Engineer: The target is a DUF4189 domain-containing protein from Thiotrichales: MQTITRITLLLASTISLTTTFISTAYAGDLYGAIAYSQAERVYGYSYNYNSRGEAETVALQNCLSRLSNDGSECSVELWFKNSYGALAQGDDGFGTGYGQYKQEAQLQALEKCQQYTTNCDIIETIGTD

The starting binder is a nanobody, numbered sequentially along its chain: EVQLVESGGGLVQAGGSLRLFCAASGFTVSDYTIAWLRQAPGKRREWVALIFDSGSTAYADSVKDRFTISRDNAKNTVSLQMNSLKPEDTAIYFCARYEGVRISLWGQGTQVTVSS

Structure prediction before any mutation:
């Protein structure tokens, strides 16, 4: 009398429902962005664009157009929707912030700037309509 | 075989108008952001106008209200209408294709010269 125990592996088919939260832009949503070059301490911005990608593209191009040196780079540092964005600059760094109100965006930008440098001042504030 | 070819450049008097064309081969222009950029002698290349895959447009401040970018999907072309031309608009004009926020393909350029 011999027993071979067959372990039946129940294949639990895990249906991985990857809920991709696609942020759908609604008609009337307006986007802005800020791009910055720390090496040259210049920036570009955009506002009232119909998508995040469009806003980021324009902000980046405006920053690049302000560069003096061919080897310098710009990076998109902030995007925002139906709100305000702000840029603070200090001695050796910067910060960005966003919020439903100007003061909220500006305080956030200053707080982030002050984490990394001193003498931070707001140098740009942009709102979408 | 993927390429952009600019045409329509030339010599024009200040205050005049010119229309540039960008013909695409090997891809569909309406699937991409397409731009016009320019380079004046001794200067860096700068953006002029963008048309997004959505059909939305954007312009550099220096050309806003004077230049118009448009797309003809049937001909697979993008064009740039340039009005009220100034001597400072003198440059080689390039058509470019974006992938994301970066250019993935350049044309060879067409010269625009605006005489005073």
């Amino acid at each position: 009398m011999q027993t071979i125990t067959r372990i039946t592996l129940l294949l639990a088919s895990t249906i991985s429902l990857t809920t991709t939260f696609i942020s759908t832009a609604y008609a009337g949503d307006l986007y802005g962005a800020i791009a910055y070059s720390q090496a040259e301490r210049v920036y570009g911005y955009s506002y009232n664009y119909n998508s995040r990608g469009e806003a980021e593209t324009v902000a980046l191009q405006n920053c690049l157009s302000r560069l003096s040196n061919d080897g310098s780079e710009c990076s998109v540092e902030l995007w925002f929707k139906n709100s305000y964005g702000a840029l603070a600059q200090g001695d050796d760094g910067f910060g960005t912030g966003y919020g439903q109100y100007k003061q909220e965006a500006q305080l956030q930008a200053l707080e982030k700037c002050q984490q990394y440098t001193t003498n931070c001042d707001i140098i740009e504030t942009i709102g979408t309509d | 075989e993927v390429q952009l070819v600019e045409s329509g450049g030339g010599l024009v008097q200040a205050g005049g108008s010119l229309r540039l064309f960008c013909a695409a081969s090997g891809f569909t222009v309406s699937d991409y952001t397409i731009a016009w950029l320019r380079q004046a002698p001794g200067k860096r290349r700068e953006w002029v106008a963008l048309i997004f895959d959505s059909g939305s447009t954007a312009y550099a401040d220096s050309v806003k209200d004077r230049f118009t970018i448009s797309r003809d999907n049937a001909k697979n072309t993008v064009s740039l209408q340039m009005n009220s031309l100034k001597p400072e608009d003198t440059a080689i004009y390039f058509c470019a294709r974006y992938e994301g926020v970066r250019i993935s393909l350049w044309g060879q350029g067409t010269q625009v010269t605006v005489s005073s």

Analyst: Every structure and binding outcome here is computed, and none is measured.

Engineer: The first round pairs L50V with S54V in the binder's CDR2, where Leu50 rests against target Thr57 and Ser54 hydrogen-bonds to target Glu54. Would the pair strengthen the grip?

Analyst: No, the predicted grip is far weaker, and the binder has no reliable placement. Valine shortens the reach at position 50 and removes the hydroxyl at 54. Either substitution could be responsible, so the starting design stays as the current lead.

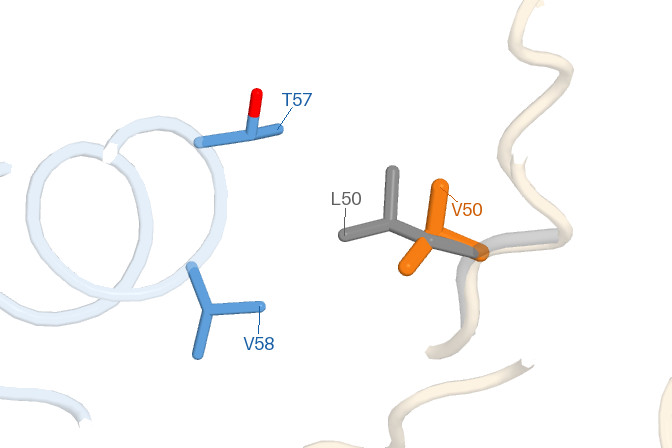
L50V is overlaid on the earlier pose, with the old side chain gray, the new one orange, and target Thr57 and Val58 blue. Throughout, dashed lines are the polar contacts of just the one model drawn; the text follows the consensus of the predictions, so the two can differ.

Engineer: Binder Ala58, also in CDR2, sits against target Tyr49. Does A58G improve or worsen binding?

Analyst: It worsens predicted binding, and the pose becomes uncertain. Glycine removes the methyl group and loosens the backbone, so even this small contact with an aromatic ring may be useful.

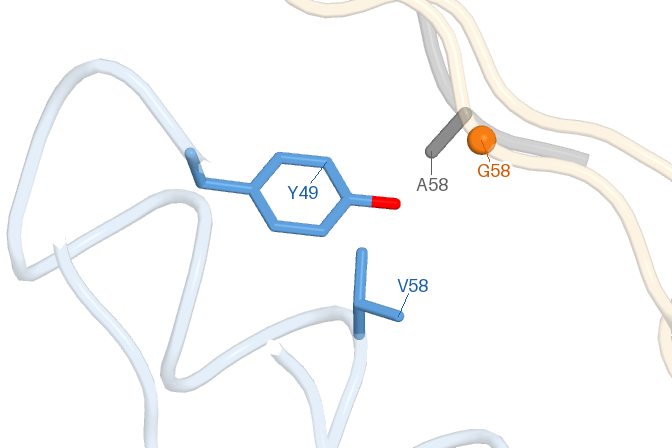
A58G is shown with target Tyr49 and Val58.

Engineer: In CDR3, Val101 lies against target Glu56, Thr57 and Leu60. With V101G, does the binder become less sticky?

Analyst: Yes, it is expected to be less sticky, with no clear bound arrangement. Valine probably covers a nonpolar patch on the target's helix, which glycine has no side chain to reach.

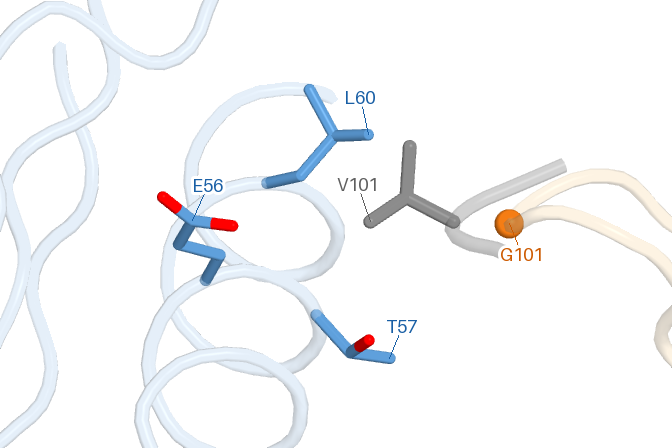
V101G is shown with target Glu56, Thr57 and Leu60.

Engineer: Next come Y98F and E99Q in CDR3. Tyr98 contacts target Thr57 and Gln61 and hydrogen-bonds to the latter, while binder Glu99 has no consistent partner on the target. Where does this variant land relative to the current lead?

Analyst: Far above it in the predictions, so both substitutions carry forward. Binder Phe98 keeps the packing without the hydrogen bond, and Gln99 still makes no lasting contact. A plain ring may be cheaper to bury than one bearing a hydroxyl. Removing a negative charge might also help near the target's glutamates, and this round cannot divide the credit.

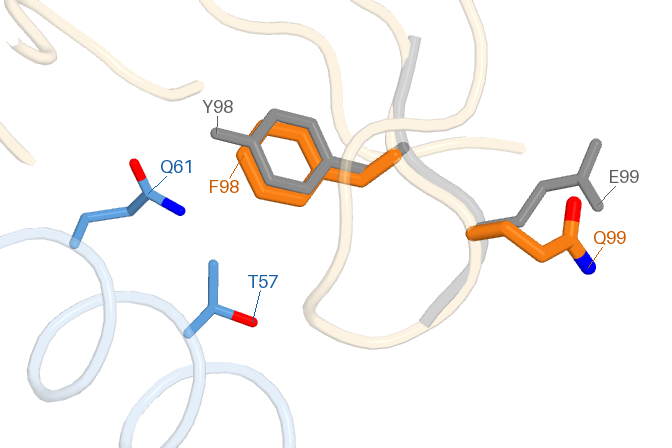
The Y98F, E99Q variant is shown with target Thr57 and Gln61.

Engineer: In CDR2, Phe52 presses against target Glu54 and Thr57, and binder Ser54 hydrogen-bonds to that same glutamate. Give me a call on F52Y with S54N: keep, cut, or indifferent?

Analyst: Cut; modelled binding worsens sharply, and no dependable pose emerges. Both substitutions add polar bulk beside target Glu54, which may crowd the site, though their effects are entangled here.

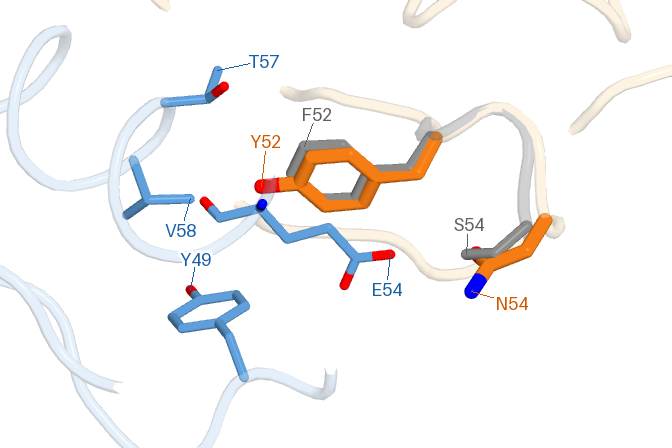
F52Y is overlaid on the earlier pose beside target Tyr49, Glu54, Thr57 and Val58.

Engineer: Arg102 in CDR3 only grazes target Leu60, Glu73 and Cys74. Would R102K strengthen the grip?

Analyst: No, predicted binding stays roughly where it is. The lysine finds no stable contact, while the binder's framework Arg44 gains one with target Ser68. The positive charge survives, and such light contacts probably cost little to lose. The current lead keeps arginine.

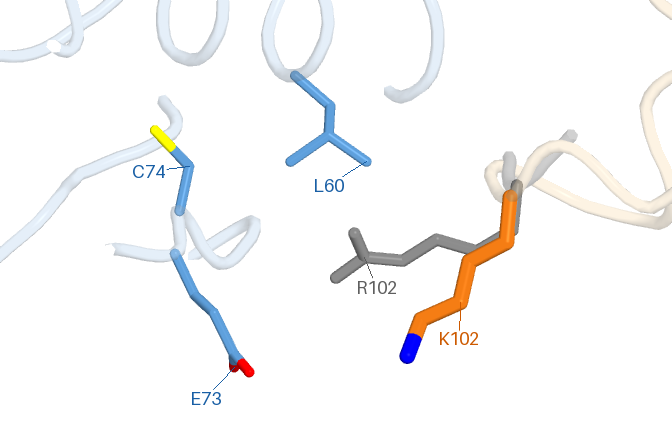
R102K is shown with target Leu60, Glu73 and Cys74.

Engineer: Now F52I with G100Q. Binder Phe52 leans on target Glu54 and Thr57, and Gly100 in CDR3 just brushes that threonine. Does the pair improve or worsen binding?

Analyst: It greatly worsens computed binding, leaving the binder's position unresolved. Branched isoleucine may be a poor stand-in for a flat ring, or glutamine may not fit where glycine does. Both could contribute.

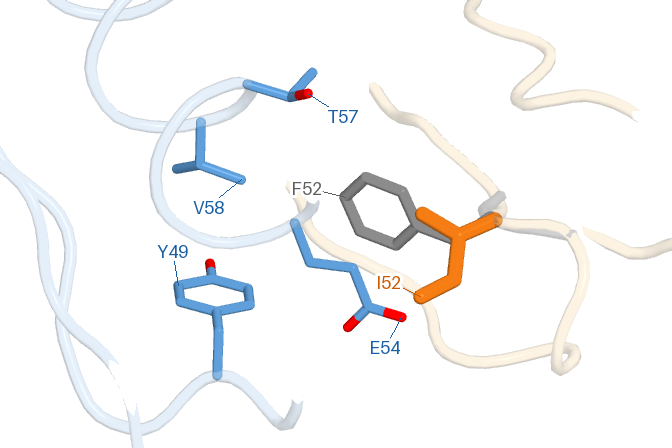
F52I is overlaid on the earlier pose beside target Tyr49, Glu54, Thr57 and Val58.

Engineer: Back to binder Val101, which meets target Glu56, Thr57 and Leu60. Does V101T make the binder less sticky?

Analyst: Yes, less sticky by prediction. The new threonine only skims target Thr57 and Leu60. It is nearly valine's shape, with a hydroxyl replacing a methyl, so together with the glycine result this suggests that the position needs nonpolar bulk.

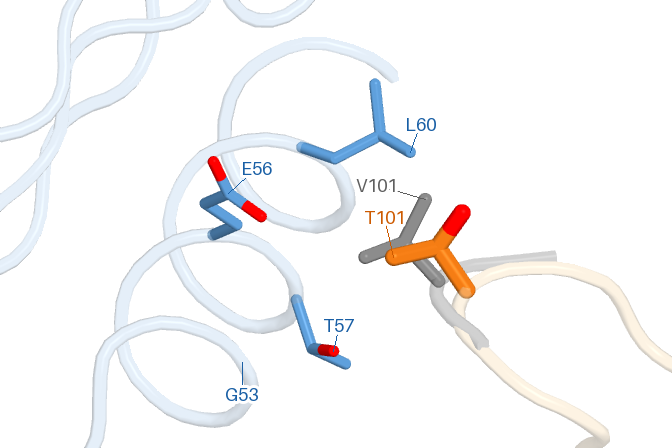
V101T is shown with target Gly53, Glu56, Thr57 and Leu60.

Engineer: Binder Phe52 contacts target Glu54 and Thr57, and binder Phe98 contacts target Thr57 and Gln61. Where does F52Y with F98L land relative to the current lead?

Analyst: Far below it in predicted binding, with no trustworthy pose. Both rings around target Thr57 change at once, one gaining a hydroxyl and the other giving way to a smaller aliphatic group. Either might spoil the fit.

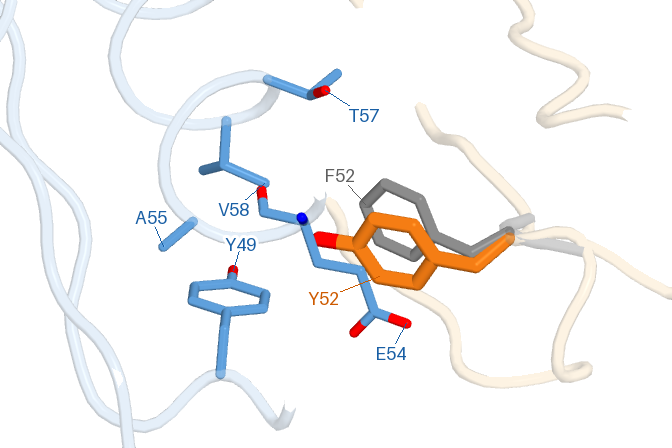
F52Y is overlaid on the earlier pose near target Tyr49, Glu54, Ala55, Thr57 and Val58.

Engineer: F52H and F98N replace those same rings, which between them cover target Glu54, Thr57 and Gln61. Keep, cut, or indifferent?

Analyst: Cut; expected binding falls steeply, and the bound orientation is unclear. Histidine and asparagine are smaller and more polar than phenylalanine, so lost hydrophobic packing is a plausible cause, though neither can be singled out.

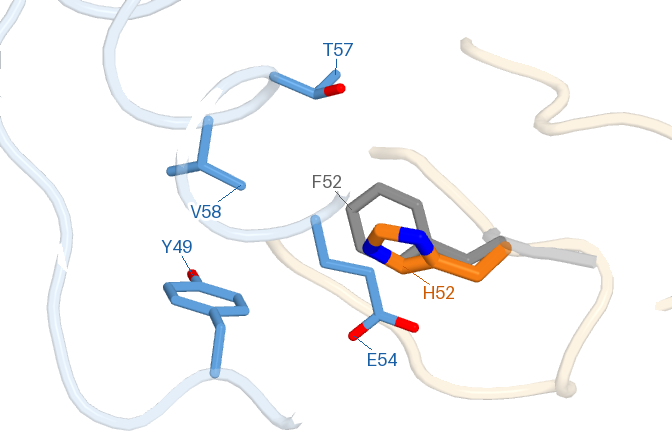
F52H is overlaid on the earlier pose beside target Tyr49, Glu54, Thr57 and Val58.

Engineer: Ser56 in CDR2 hydrogen-bonds to Asn50 in a target loop. Would S56G strengthen the grip?

Analyst: No, modelled binding is about the same, and serine stays. Glycine makes no persistent contact, so the hydrogen bond seems to add little, perhaps because water can satisfy the same groups.

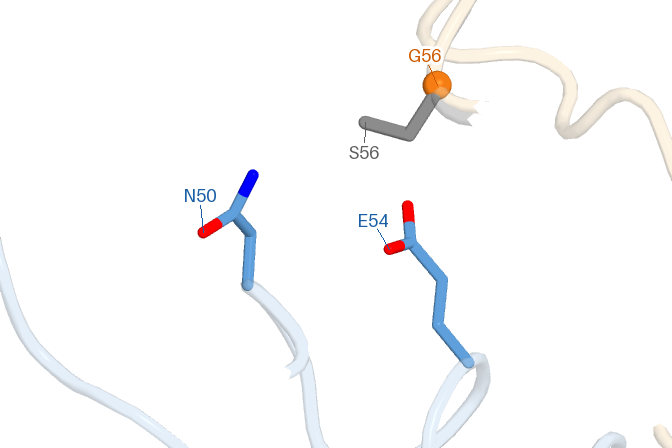
S56G is shown with target Asn50 and Glu54.

Engineer: Take F52Y alone, changing the binder ring that lies on target Glu54 and Thr57. Does it improve or worsen binding?

Analyst: It worsens predicted binding severely, and the binder has no convincing placement. An added hydroxyl is enough to do this, probably because it lacks room or is buried without a partner. It could account for the earlier pairs containing F52Y, although that does not show their other substitutions to be harmless.

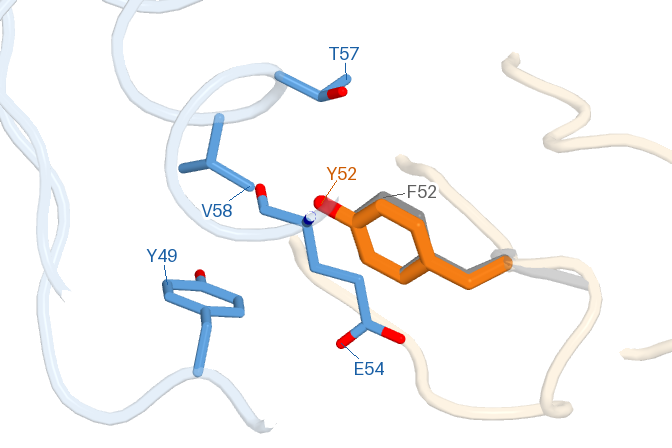
F52Y is overlaid on the earlier pose with target Tyr49, Glu54, Thr57 and Val58.

Engineer: Binder Phe98 rests on target Thr57 and Gln61. With F98S, does the binder become less sticky?

Analyst: Yes, much less sticky in the predictions, with no well-defined pose. Those target residues lie about one helical turn apart. A broad ring can span them, while serine is probably too small and polar to do so.

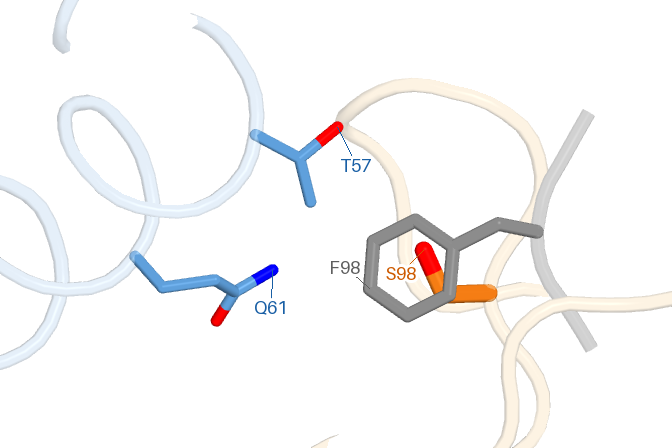
F98S is shown with target Thr57 and Gln61.

Engineer: S56I replaces the binder serine that hydrogen-bonds to target Asn50. Where does it land relative to the current lead?

Analyst: Below it in computed binding. The isoleucine reaches target Tyr49, and binder Phe52 picks up target Val58. However, the binder's framework Trp47 loses its packing against target Val58 and Asn62, and binder Leu50 loses target Thr57. Since glycine is tolerated here, the likely trouble is added bulk shifting the binder away from more valuable contacts.

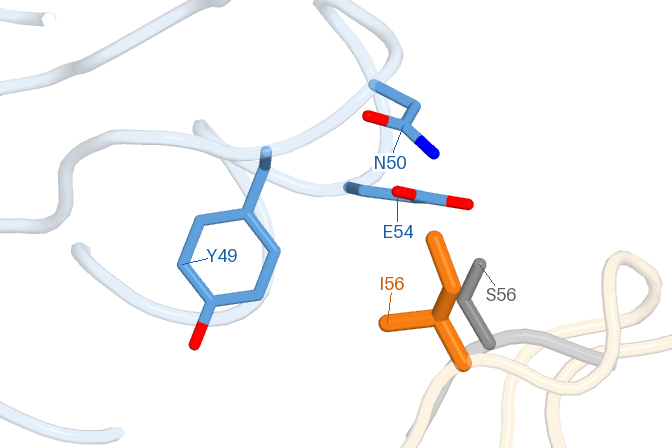
S56I is shown with target Tyr49, Asn50 and Glu54.

Engineer: Binder Leu50 sits against target Thr57. Give me a call on L50I: keep, cut, or indifferent?

Analyst: Keep; predicted binding improves, and this becomes the current lead. Isoleucine makes only glancing contact with target Thr57 and Val58, so the contacts do not explain the gain. The same nonpolar volume, branched differently, might support neighbouring binder side chains better.

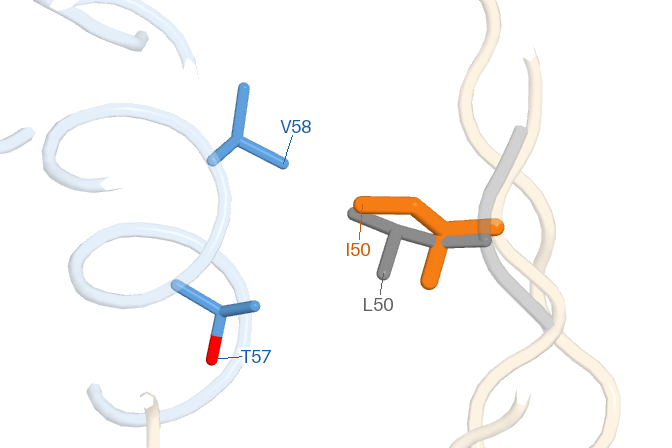
L50I is shown with target Thr57 and Val58.

Engineer: I50G removes that side chain, which lightly touches target Thr57 and Val58. Would it strengthen the grip?

Analyst: No, the modelled grip weakens greatly, and the pose is no longer reliable. Glycine may leave a cavity or make this stretch of the binder too flexible. A residue with little direct contact can apparently still hold the binding surface in shape.

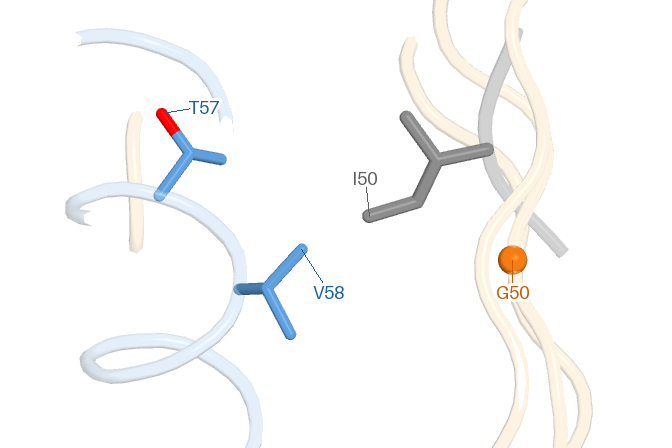
I50G is shown with target Thr57 and Val58.

Engineer: Does F52R, replacing the binder ring against target Glu54 and Thr57, improve or worsen binding?

Analyst: It worsens predicted binding by a wide margin, with no credible bound arrangement. Arginine could in principle pair with the glutamate, but a long, charged chain probably cannot reproduce the close fit of phenylalanine.

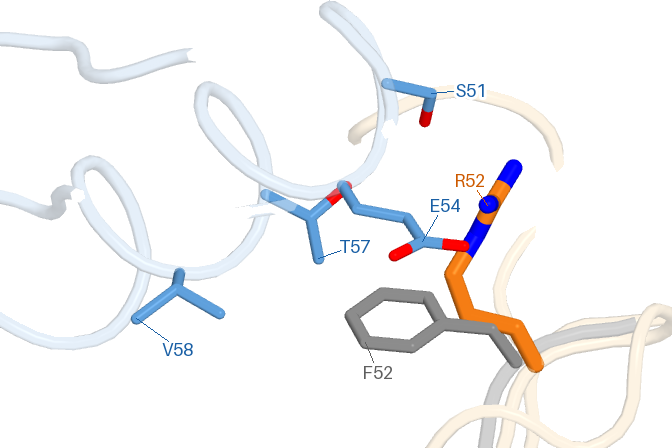
F52R is overlaid on the earlier pose beside target Ser51, Glu54, Thr57 and Val58.

Engineer: Binder Ser54 hydrogen-bonds to target Glu54. With S54A, does the binder become less sticky?

Analyst: No, it is predicted to be about equally sticky, so serine stays. Alanine has no regular contact, but binder Ser56 now hydrogen-bonds to target Glu54, and binder Arg44 meets target Ser68. The nearby serine may make up for the lost bond.

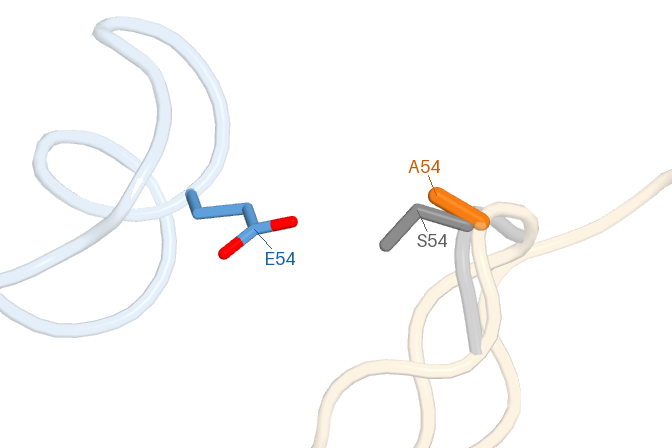
S54A is shown with target Glu54.

Engineer: Which design is best overall?

Analyst: The one carrying L50I, Y98F and E99Q. It is predicted to bind far better than the start, with moderate confidence in its interface. Its sequence is: EVQLVESGGGLVQAGGSLRLFCAASGFTVSDYTIAWLRQAPGKRREWVAIIFDSGSTAYADSVKDRFTISRDNAKNTVSLQMNSLKPEDTAIYFCARFQGVRISLWGQGTQVTVSS

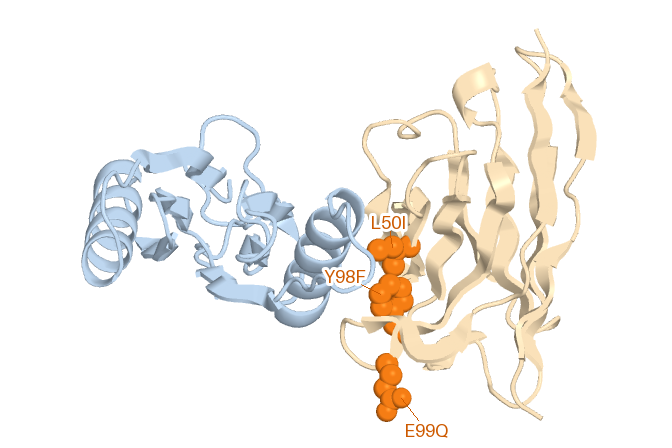
The whole final complex shows the target in pale blue and the binder in pale orange, with side chains that differ from the start as orange spheres.

Engineer: What does this target want from a binder?

Analyst: The predictions favor close nonpolar packing along the target helix around Thr57, supplied by binder Phe52, Phe98 and Val101. Beside them, binder position 50 does best with isoleucine, and position 58 prefers alanine to glycine against target Tyr49. The gain from Y98F cannot be separated from that of E99Q.

In the final model, binder Trp47 lies against target Val58, Gln61 and Asn62, and binder Arg44 hydrogen-bonds to the backbone of target Leu67, though no round varies either. The backbone of binder Val101 hydrogen-bonds to target Gln61. Binder Arg102 contacts target Leu60, forms a salt bridge with target Glu73 and hydrogen-bonds to the backbone of target Cys74, although lysine looks neutral in an earlier design.

The predictions allow small replacements at the binder's serines, alanine at 54 or glycine at 56. They disfavor tyrosine or arginine at 52, a small polar residue at 98, threonine at 101, the bulk of isoleucine at 56, and glycine at 50, 58 or 101.